Nanobody mutations at a charged site on a NIPSNAP domain

This site on a NIPSNAP domain-containing protein posed a problem of mixed chemistry. Its helices placed acidic and basic side chains close together, while a neighbouring strand offered backbone hydrogen bonds and an aromatic ring amid further charges.

Target sequence: MITCVVHYKIDPDKLADFERFSRAWIYLVNKHKGQHHGYFLPSEGASDVALALFSFESLAAYEQYRTRFGKDKEFIAADKIRDESGCVIRYERTFMRPLLPNEVDGPPDGWQK

Starting nanobody: QVQLVESGGGLVRPGGSLRLSCAASGSVSRFDKMGWYRQAPGKQRELVARIYDSGVSDYADSVKGRFTISRDNAKNAVYLQMNSLKPEDTAVYYCNARLFDIPDYNYWGQGTQVTVSS

Predicted complex (target, then binder):
Amino acid sequence: MITCVVHYKIDPDKLADFERFSRAWIYLVNKHKGQHHGYFLPSEGASDVALALFSFESLAAYEQYRTRFGKDKEFIAADKIRDESGCVIRYERTFMRPLLPNEVDGPPDGWQK
Amino acid sequence: QVQLVESGGGLVRPGGSLRLSCAASGSVSRFDKMGWYRQAPGKQRELVARIYDSGVSDYADSVKGRFTISRDNAKNAVYLQMNSLKPEDTAVYYCNARLFDIPDYNYWGQGTQVTVSS
């Protein structure tokens, strides 16, 4: 399993548009055999950055999901939110090995049982 | 290194036509999405038209029926046929292209001026 970590630079005046885009993208990742872990939006600190995390079984699975962007009507519609509003200034992706909460069964060894 | 080079801008009377061209210089994979944006003085940059490598395209409401976007995947080029031009179409037009790789690359041209005036 591999996690795509997306670092967004956003236009803070377009946060509502970014949330519409993000909600659509969560749905689409989950629909297309991914597992979305959430979008993380500005609260305190910088007003122009956001983070998204989602996972696939492998990089090969991620690449198959990505091939739908220019073909699937729902992906095209979600991508249109971004293009028309200009809410995303830029983004970067890194791929990381996840360690998720459901992989932890209790206190570490040597702590209270 | 990739550069996008626009051409075809100019001065035209209302009702006239122009054809914008944009091509990549350098060695680059076929872009996943290409498009045209425009910015008029005192306004924000706006999407005019976009086209995926699949051929699926979309337009701003203000240009539908008047503008046609097309692309040549072999040349990594995008075109905008602008018909029935209006003074409201006056702007700097920017070519945009995106390559959905790791990392994801988003390229902009320098812009070409389109002026619609009597």

All structures and binding outcomes were computational predictions, not measurements. Residues are numbered sequentially along each chain, without an antibody scheme.

Initially, binder Lys33 and Arg50 formed salt bridges with target Asp79 and Asp83, CDR2 covered target Gly70 and Ile76, and CDR3 reached target Tyr91 and Arg93. Each nanobody mutant was built from and compared with the reference, the best design so far.

1. Tryptophan was put in place of Asp104, which lay against target Tyr91 and hydrogen-bonded to it. The mutant ranked far worse and was discarded. No reliable binding geometry emerged; the indole may have been too bulky beside the strand.

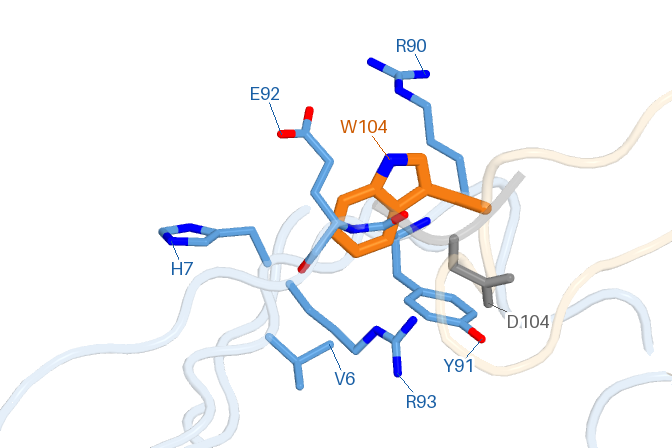
Tryptophan (orange) in place of Asp104 (gray), overlaid on the earlier pose near target Arg90, Tyr91 and Glu92 (blue). In every panel, a dashed line is a polar contact in that particular model; a bond that most other predictions lack is treated as absent in the text.

2. This mutant had threonine in place of Ile102, which touched target Phe95, and asparagine in place of Asp104, the partner of target Tyr91. It ranked about the same, leaving the reference unchanged. Thr102 only grazed target Arg93 and Asn104 held no lasting contact, suggesting that the original contacts were dispensable.

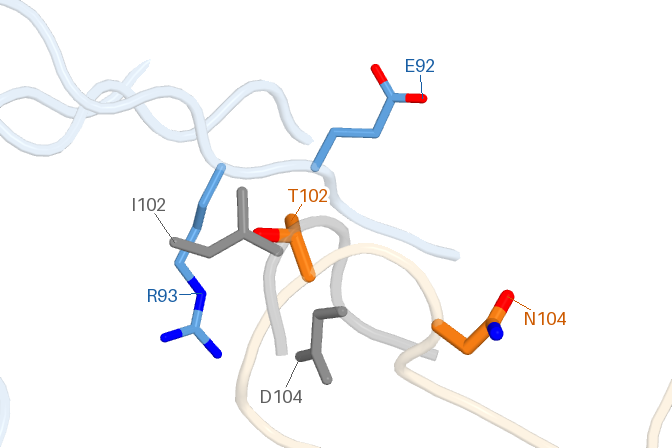
Thr102 and Asn104 near target Glu92 and Arg93, with the old binder overlaid on the new pose.

3. Phenylalanine in place of Arg50 accompanied arginine in place of Asp101. Arg50 had engaged target Asp79, Asp83, Lys80 and the Ile76 backbone; Asp101 had made a backbone hydrogen bond to target Arg93. The pair ranked far worse and was dropped. The complex could not be modelled confidently. Lost salt bridges were a plausible cause, though neither mutation was isolated.

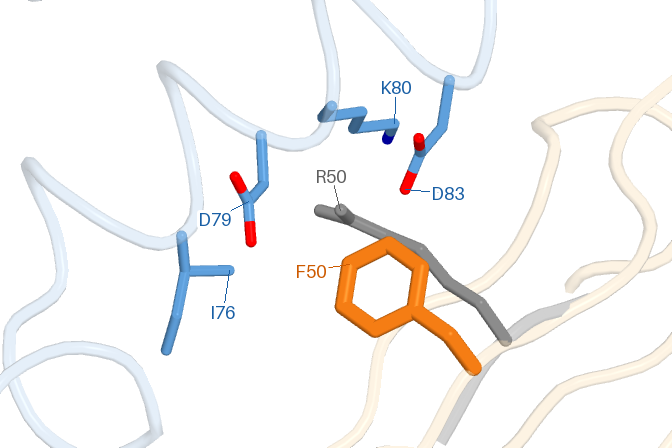
Phenylalanine in place of Arg50, with target Ile76, Asp79, Lys80 and Asp83.

4. Serine was tried in place of Tyr52, which rested on target Phe69, Gly70 and Ile76 and hydrogen-bonded to target Asp79. Ranking far worse, the mutant was set aside. Its placement was uncertain, probably because serine was too small to cover this largely nonpolar patch.

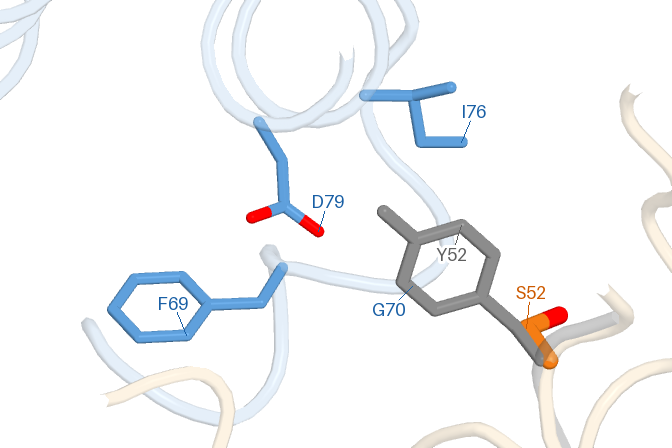
Serine in place of Tyr52, overlaid on the earlier pose beside target Phe69, Gly70, Ile76 and Asp79.

5. Lysine in place of Ser54, which hydrogen-bonded to the target Gly70 backbone, was combined with tyrosine in place of Asp101, whose backbone bonded to target Arg93. The result ranked far worse, and the reference stood. No dependable pose was found. Lysine may have fitted poorly against the target loop, but either mutation could have been responsible.

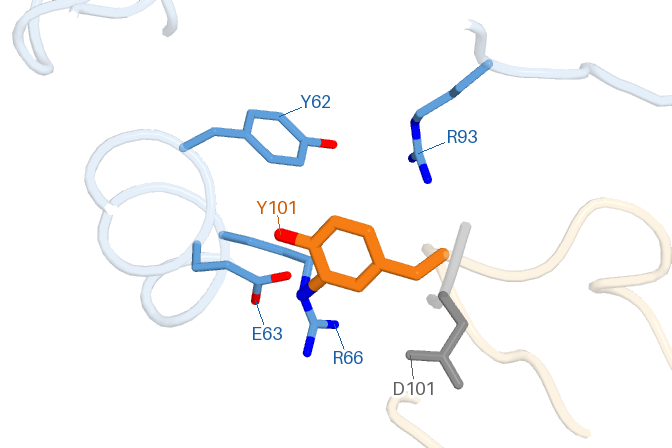
Tyrosine in place of Asp101, with target Tyr62, Glu63, Arg66 and Arg93.

6. The mutations were lysine in place of Arg50, which bridged target Asp79 and Asp83, and serine in place of Asp101, the partner of target Arg93. This mutant ranked far worse and was not kept. It lacked a convincing pose despite retaining the charge at position 50. Arginine's branched hydrogen bonding may have mattered, although the serine confounded that reading.

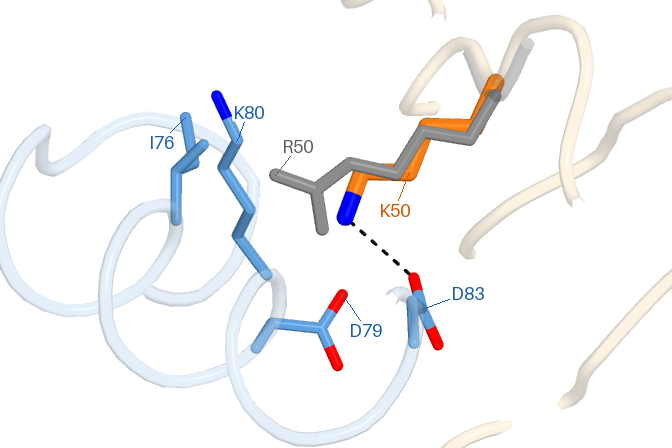
Lysine in place of Arg50, with target Ile76, Asp79, Lys80 and Asp83.

7. Threonine was introduced in place of both Arg50, which paired with the target aspartates, and Asp104, which contacted target Tyr91. The mutant ranked worse and was dropped. Thr50 had no stable contact, while Thr104 lay against target Tyr91 and bonded to it backbone to backbone. The binder shifted and its Arg98 took up salt bridges with target Asp79 and Asp83, perhaps compensating in part.

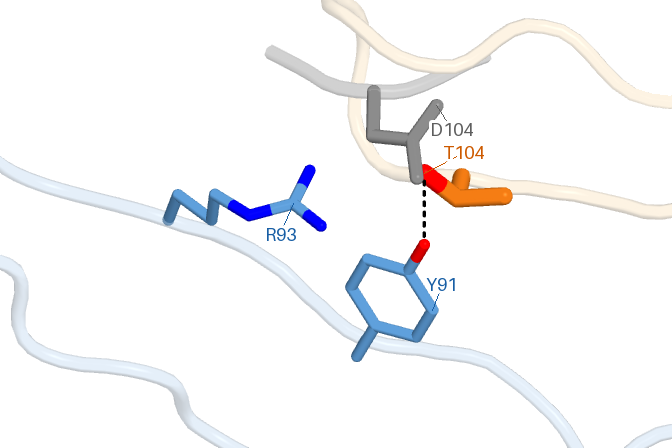
Threonine in place of Asp104, with target Tyr91 and Arg93.

8. Tyrosine in place of Asp101 and threonine in place of Ile102 altered the residues touching target Arg93 and Phe95, respectively. The ranking was essentially unchanged, and the reference stayed. Neither new residue engaged the target steadily, but the binder's Phe100 backbone now bonded to target Arg93. Tolerance of Tyr101 here pointed to Lys54 as the likelier problem in mutant 5.

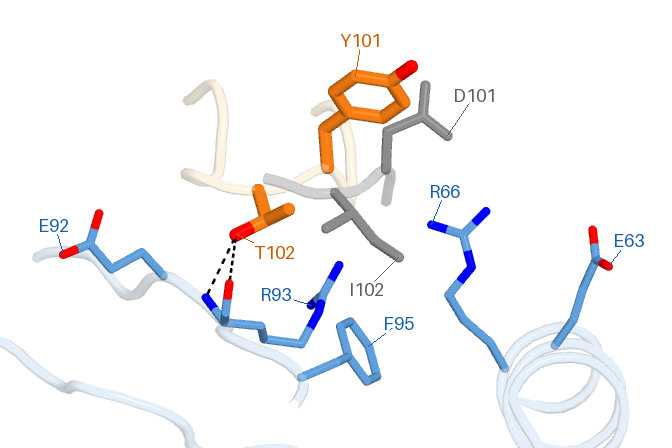
Tyr101 and Thr102 with target Glu63, Arg66, Glu92, Arg93 and Phe95.

9. Alanine was put in place of Ile102, which leaned on target Phe95. This mutant ranked better and became the reference. Ala102 had no persistent contact, but binder Asp101 gained a salt bridge with target Arg93, and binder Tyr105 met target Arg90. The binder's Phe100 backbone switched its hydrogen bond from target Arg66 to Tyr91. A smaller side chain may have let CDR3 settle along the strand.

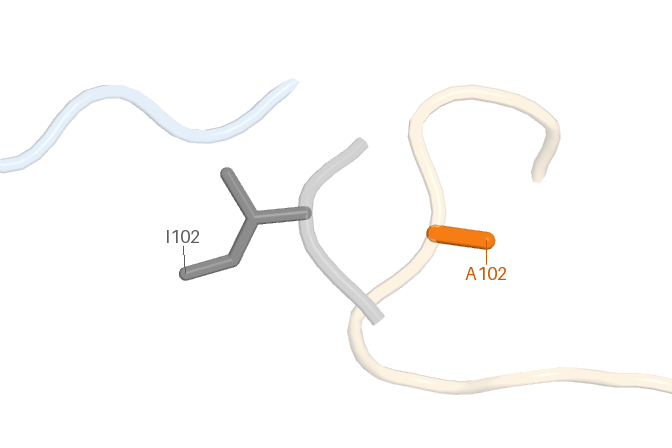
Alanine in place of Ile102, with the old binder overlaid on the new pose and no target residue near enough to draw.

10. Glutamine in place of Tyr52, which contacted target Gly70, Ile76 and Asp79, came with tryptophan in place of Phe100, which contacted target Phe69 and Tyr91. The combination ranked far worse and was discarded. With no trustworthy pose, loss of the ring at 52 and crowding at 100 both remained possible explanations.

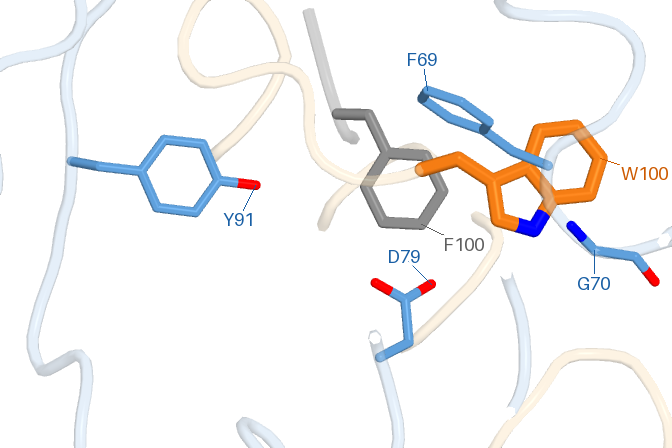
Tryptophan in place of Phe100, with target Phe69, Gly70, Asp79 and Tyr91.

11. This mutant carried isoleucine in place of Pro103 and leucine in place of Tyr105. The proline had only brushed target Tyr91 and Glu92; the tyrosine had lain against target Arg82, Arg90 and Tyr91, hydrogen-bonding to the first. It ranked worse, so the reference held. Ile103 reached target Glu92, but Leu105 made no regular contact, and binder Asp101 lost salt bridges to target Arg66 and Arg93. Removing the well-connected tyrosine seemed the likelier cost.

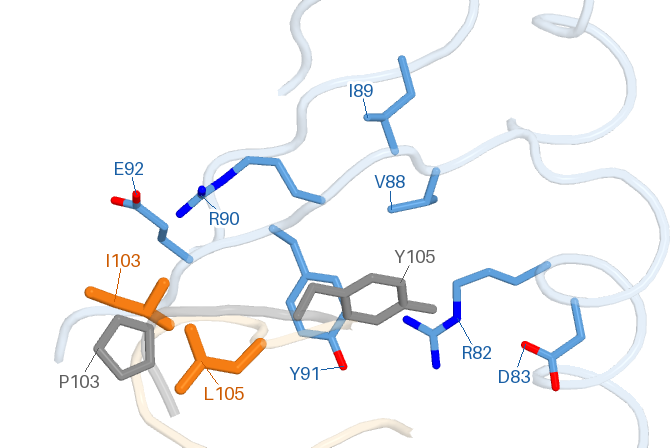
Ile103 and Leu105 with target Arg82, Arg90, Tyr91 and Glu92.

12. Phenylalanine in place of Tyr52, which covered target Gly70 and Ile76 and bonded to target Asp79, was paired with isoleucine in place of Pro103, which skimmed target Tyr91 and Glu92. The mutant ranked better, and both mutations were carried forward. Phe52 kept the packing without the hydrogen bond, Ile103 remained peripheral, and binder Phe100 moved from target Phe69 to Arg82. The hydroxyl thus appeared unnecessary, although neither mutation could be credited alone.

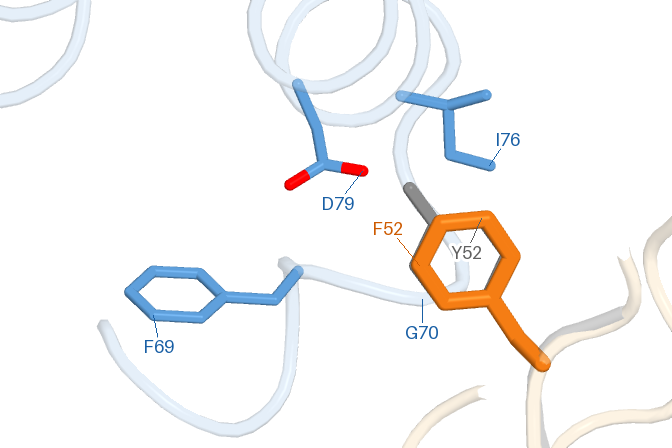
Phenylalanine in place of Tyr52, with target Phe69, Gly70, Ile76 and Asp79.

13. Tryptophan in place of Phe52, which sat on target Gly70 and Ile76, was joined by glycine in place of Asn106, which scarcely reached target Ile89. Together they ranked worse and were not retained. Trp52 touched target Phe69, Gly70 and Asp79, Gly106 had no steady partner, and binder Phe100 and Asp101 lost contacts with target Tyr91. Either the larger ring or a more flexible backbone could have disturbed CDR3.

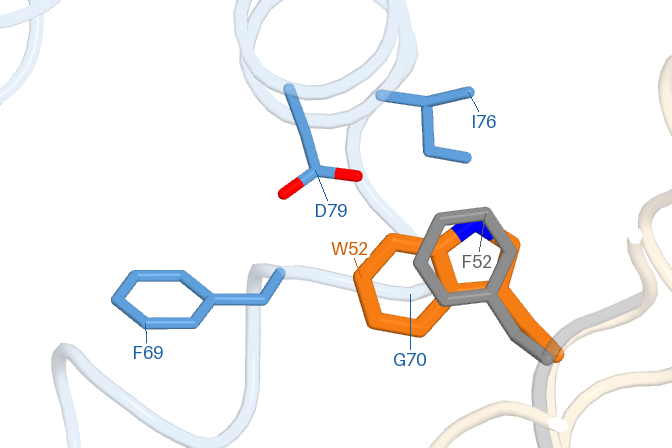
Tryptophan in place of Phe52, with target Phe69, Gly70, Ile76 and Asp79.

14. Isoleucine was tested in place of Phe100, which lay against target Arg82 and Tyr91 and made a backbone hydrogen bond to target Arg66. It ranked far worse and was rejected. Ile100 touched only target Arg66, suggesting that a branched aliphatic group could not replace a flat ring against arginine and tyrosine.

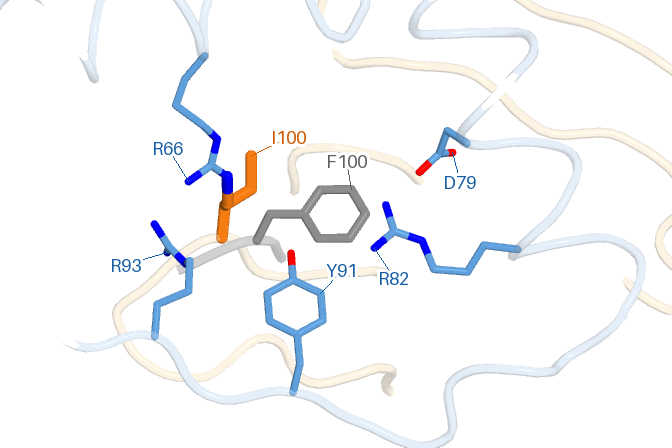
Isoleucine in place of Phe100, with target Arg66, Arg82 and Tyr91.

15. Tyrosine in place of Phe100 added a hydroxyl to the ring touching target Arg82 and Tyr91. The mutant ranked level with the reference, which was retained. Tyr100 preserved that packing and hydrogen-bonded to target Asp79, but lacked the bond to target Arg66, apparently an even exchange.

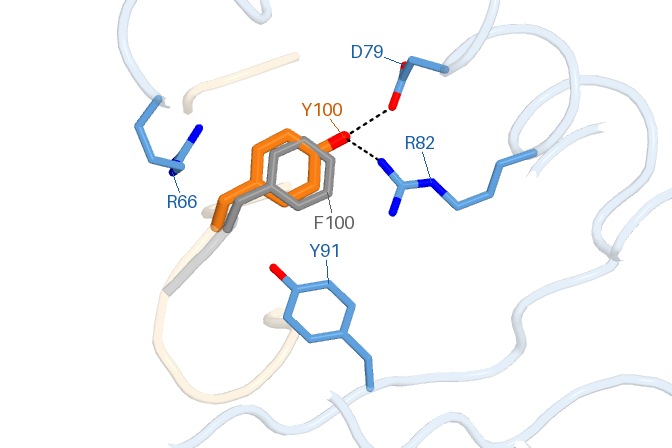
Tyrosine in place of Phe100, with target Arg66, Asp79, Arg82 and Tyr91.

16. Tyrosine in place of Phe100, the partner of target Arg66, Arg82 and Tyr91, was combined with methionine in place of Asp104, which touched target Arg90 and Tyr91 and hydrogen-bonded to the latter's backbone. The pair ranked better and was adopted. Tyr100 kept the phenylalanine's contacts, and Met104 rested on target Tyr91. Binder Tyr59 gained a backbone hydrogen bond to target Lys80, and binder Asp101 a salt bridge with target Arg93. Since Tyr100 alone was neutral, methionine probably made the difference in this background, perhaps by fitting a flexible nonpolar chain against the target's ring.

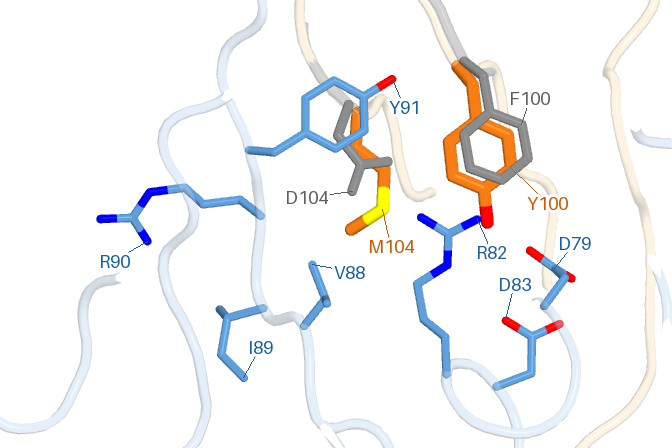
Tyr100 and Met104 with target Asp79, Arg82, Arg90 and Tyr91.

Mutant 16 was the best design overall, carrying Phe52, Tyr100, Ala102, Ile103 and Met104. It ranked far better than the starting nanobody, and its interface was predicted with confidence.

Final sequence: QVQLVESGGGLVRPGGSLRLSCAASGSVSRFDKMGWYRQAPGKQRELVARIFDSGVSDYADSVKGRFTISRDNAKNAVYLQMNSLKPEDTAVYYCNARLYDAIMYNYWGQGTQVTVSS

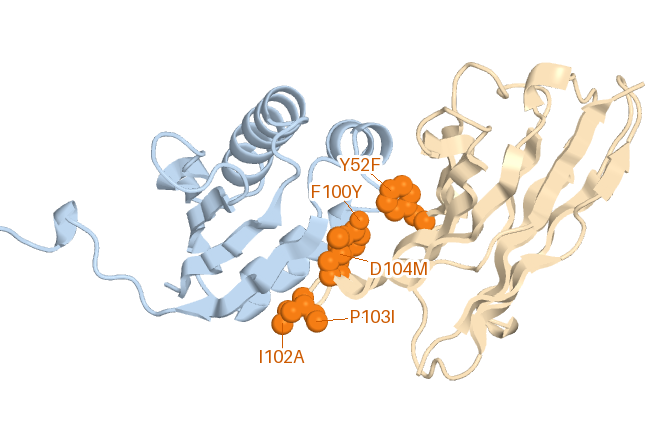
The final complex, with the target pale blue, the binder pale orange and the mutated side chains as orange spheres.

Against this target, the predictions favored a binder that met target Asp79 and Asp83 with positive charge, supplied by Lys33, Arg50 and Arg98. They favored single aromatic rings at binder position 52, over target Gly70 and Ile76, and at 100, against target Arg82 and Tyr91. Along the target strand, the preferred CDR3 had a small residue at 102, methionine at 104 and backbone hydrogen bonds to target Tyr91 and Arg93. The clearest mutations to avoid were serine at 52, isoleucine at 100 and tryptophan at 104. Replacing binder Arg50, Ser54 or Tyr105, or putting tryptophan at 52 or 100, was also disfavored, although that evidence came only from paired mutations.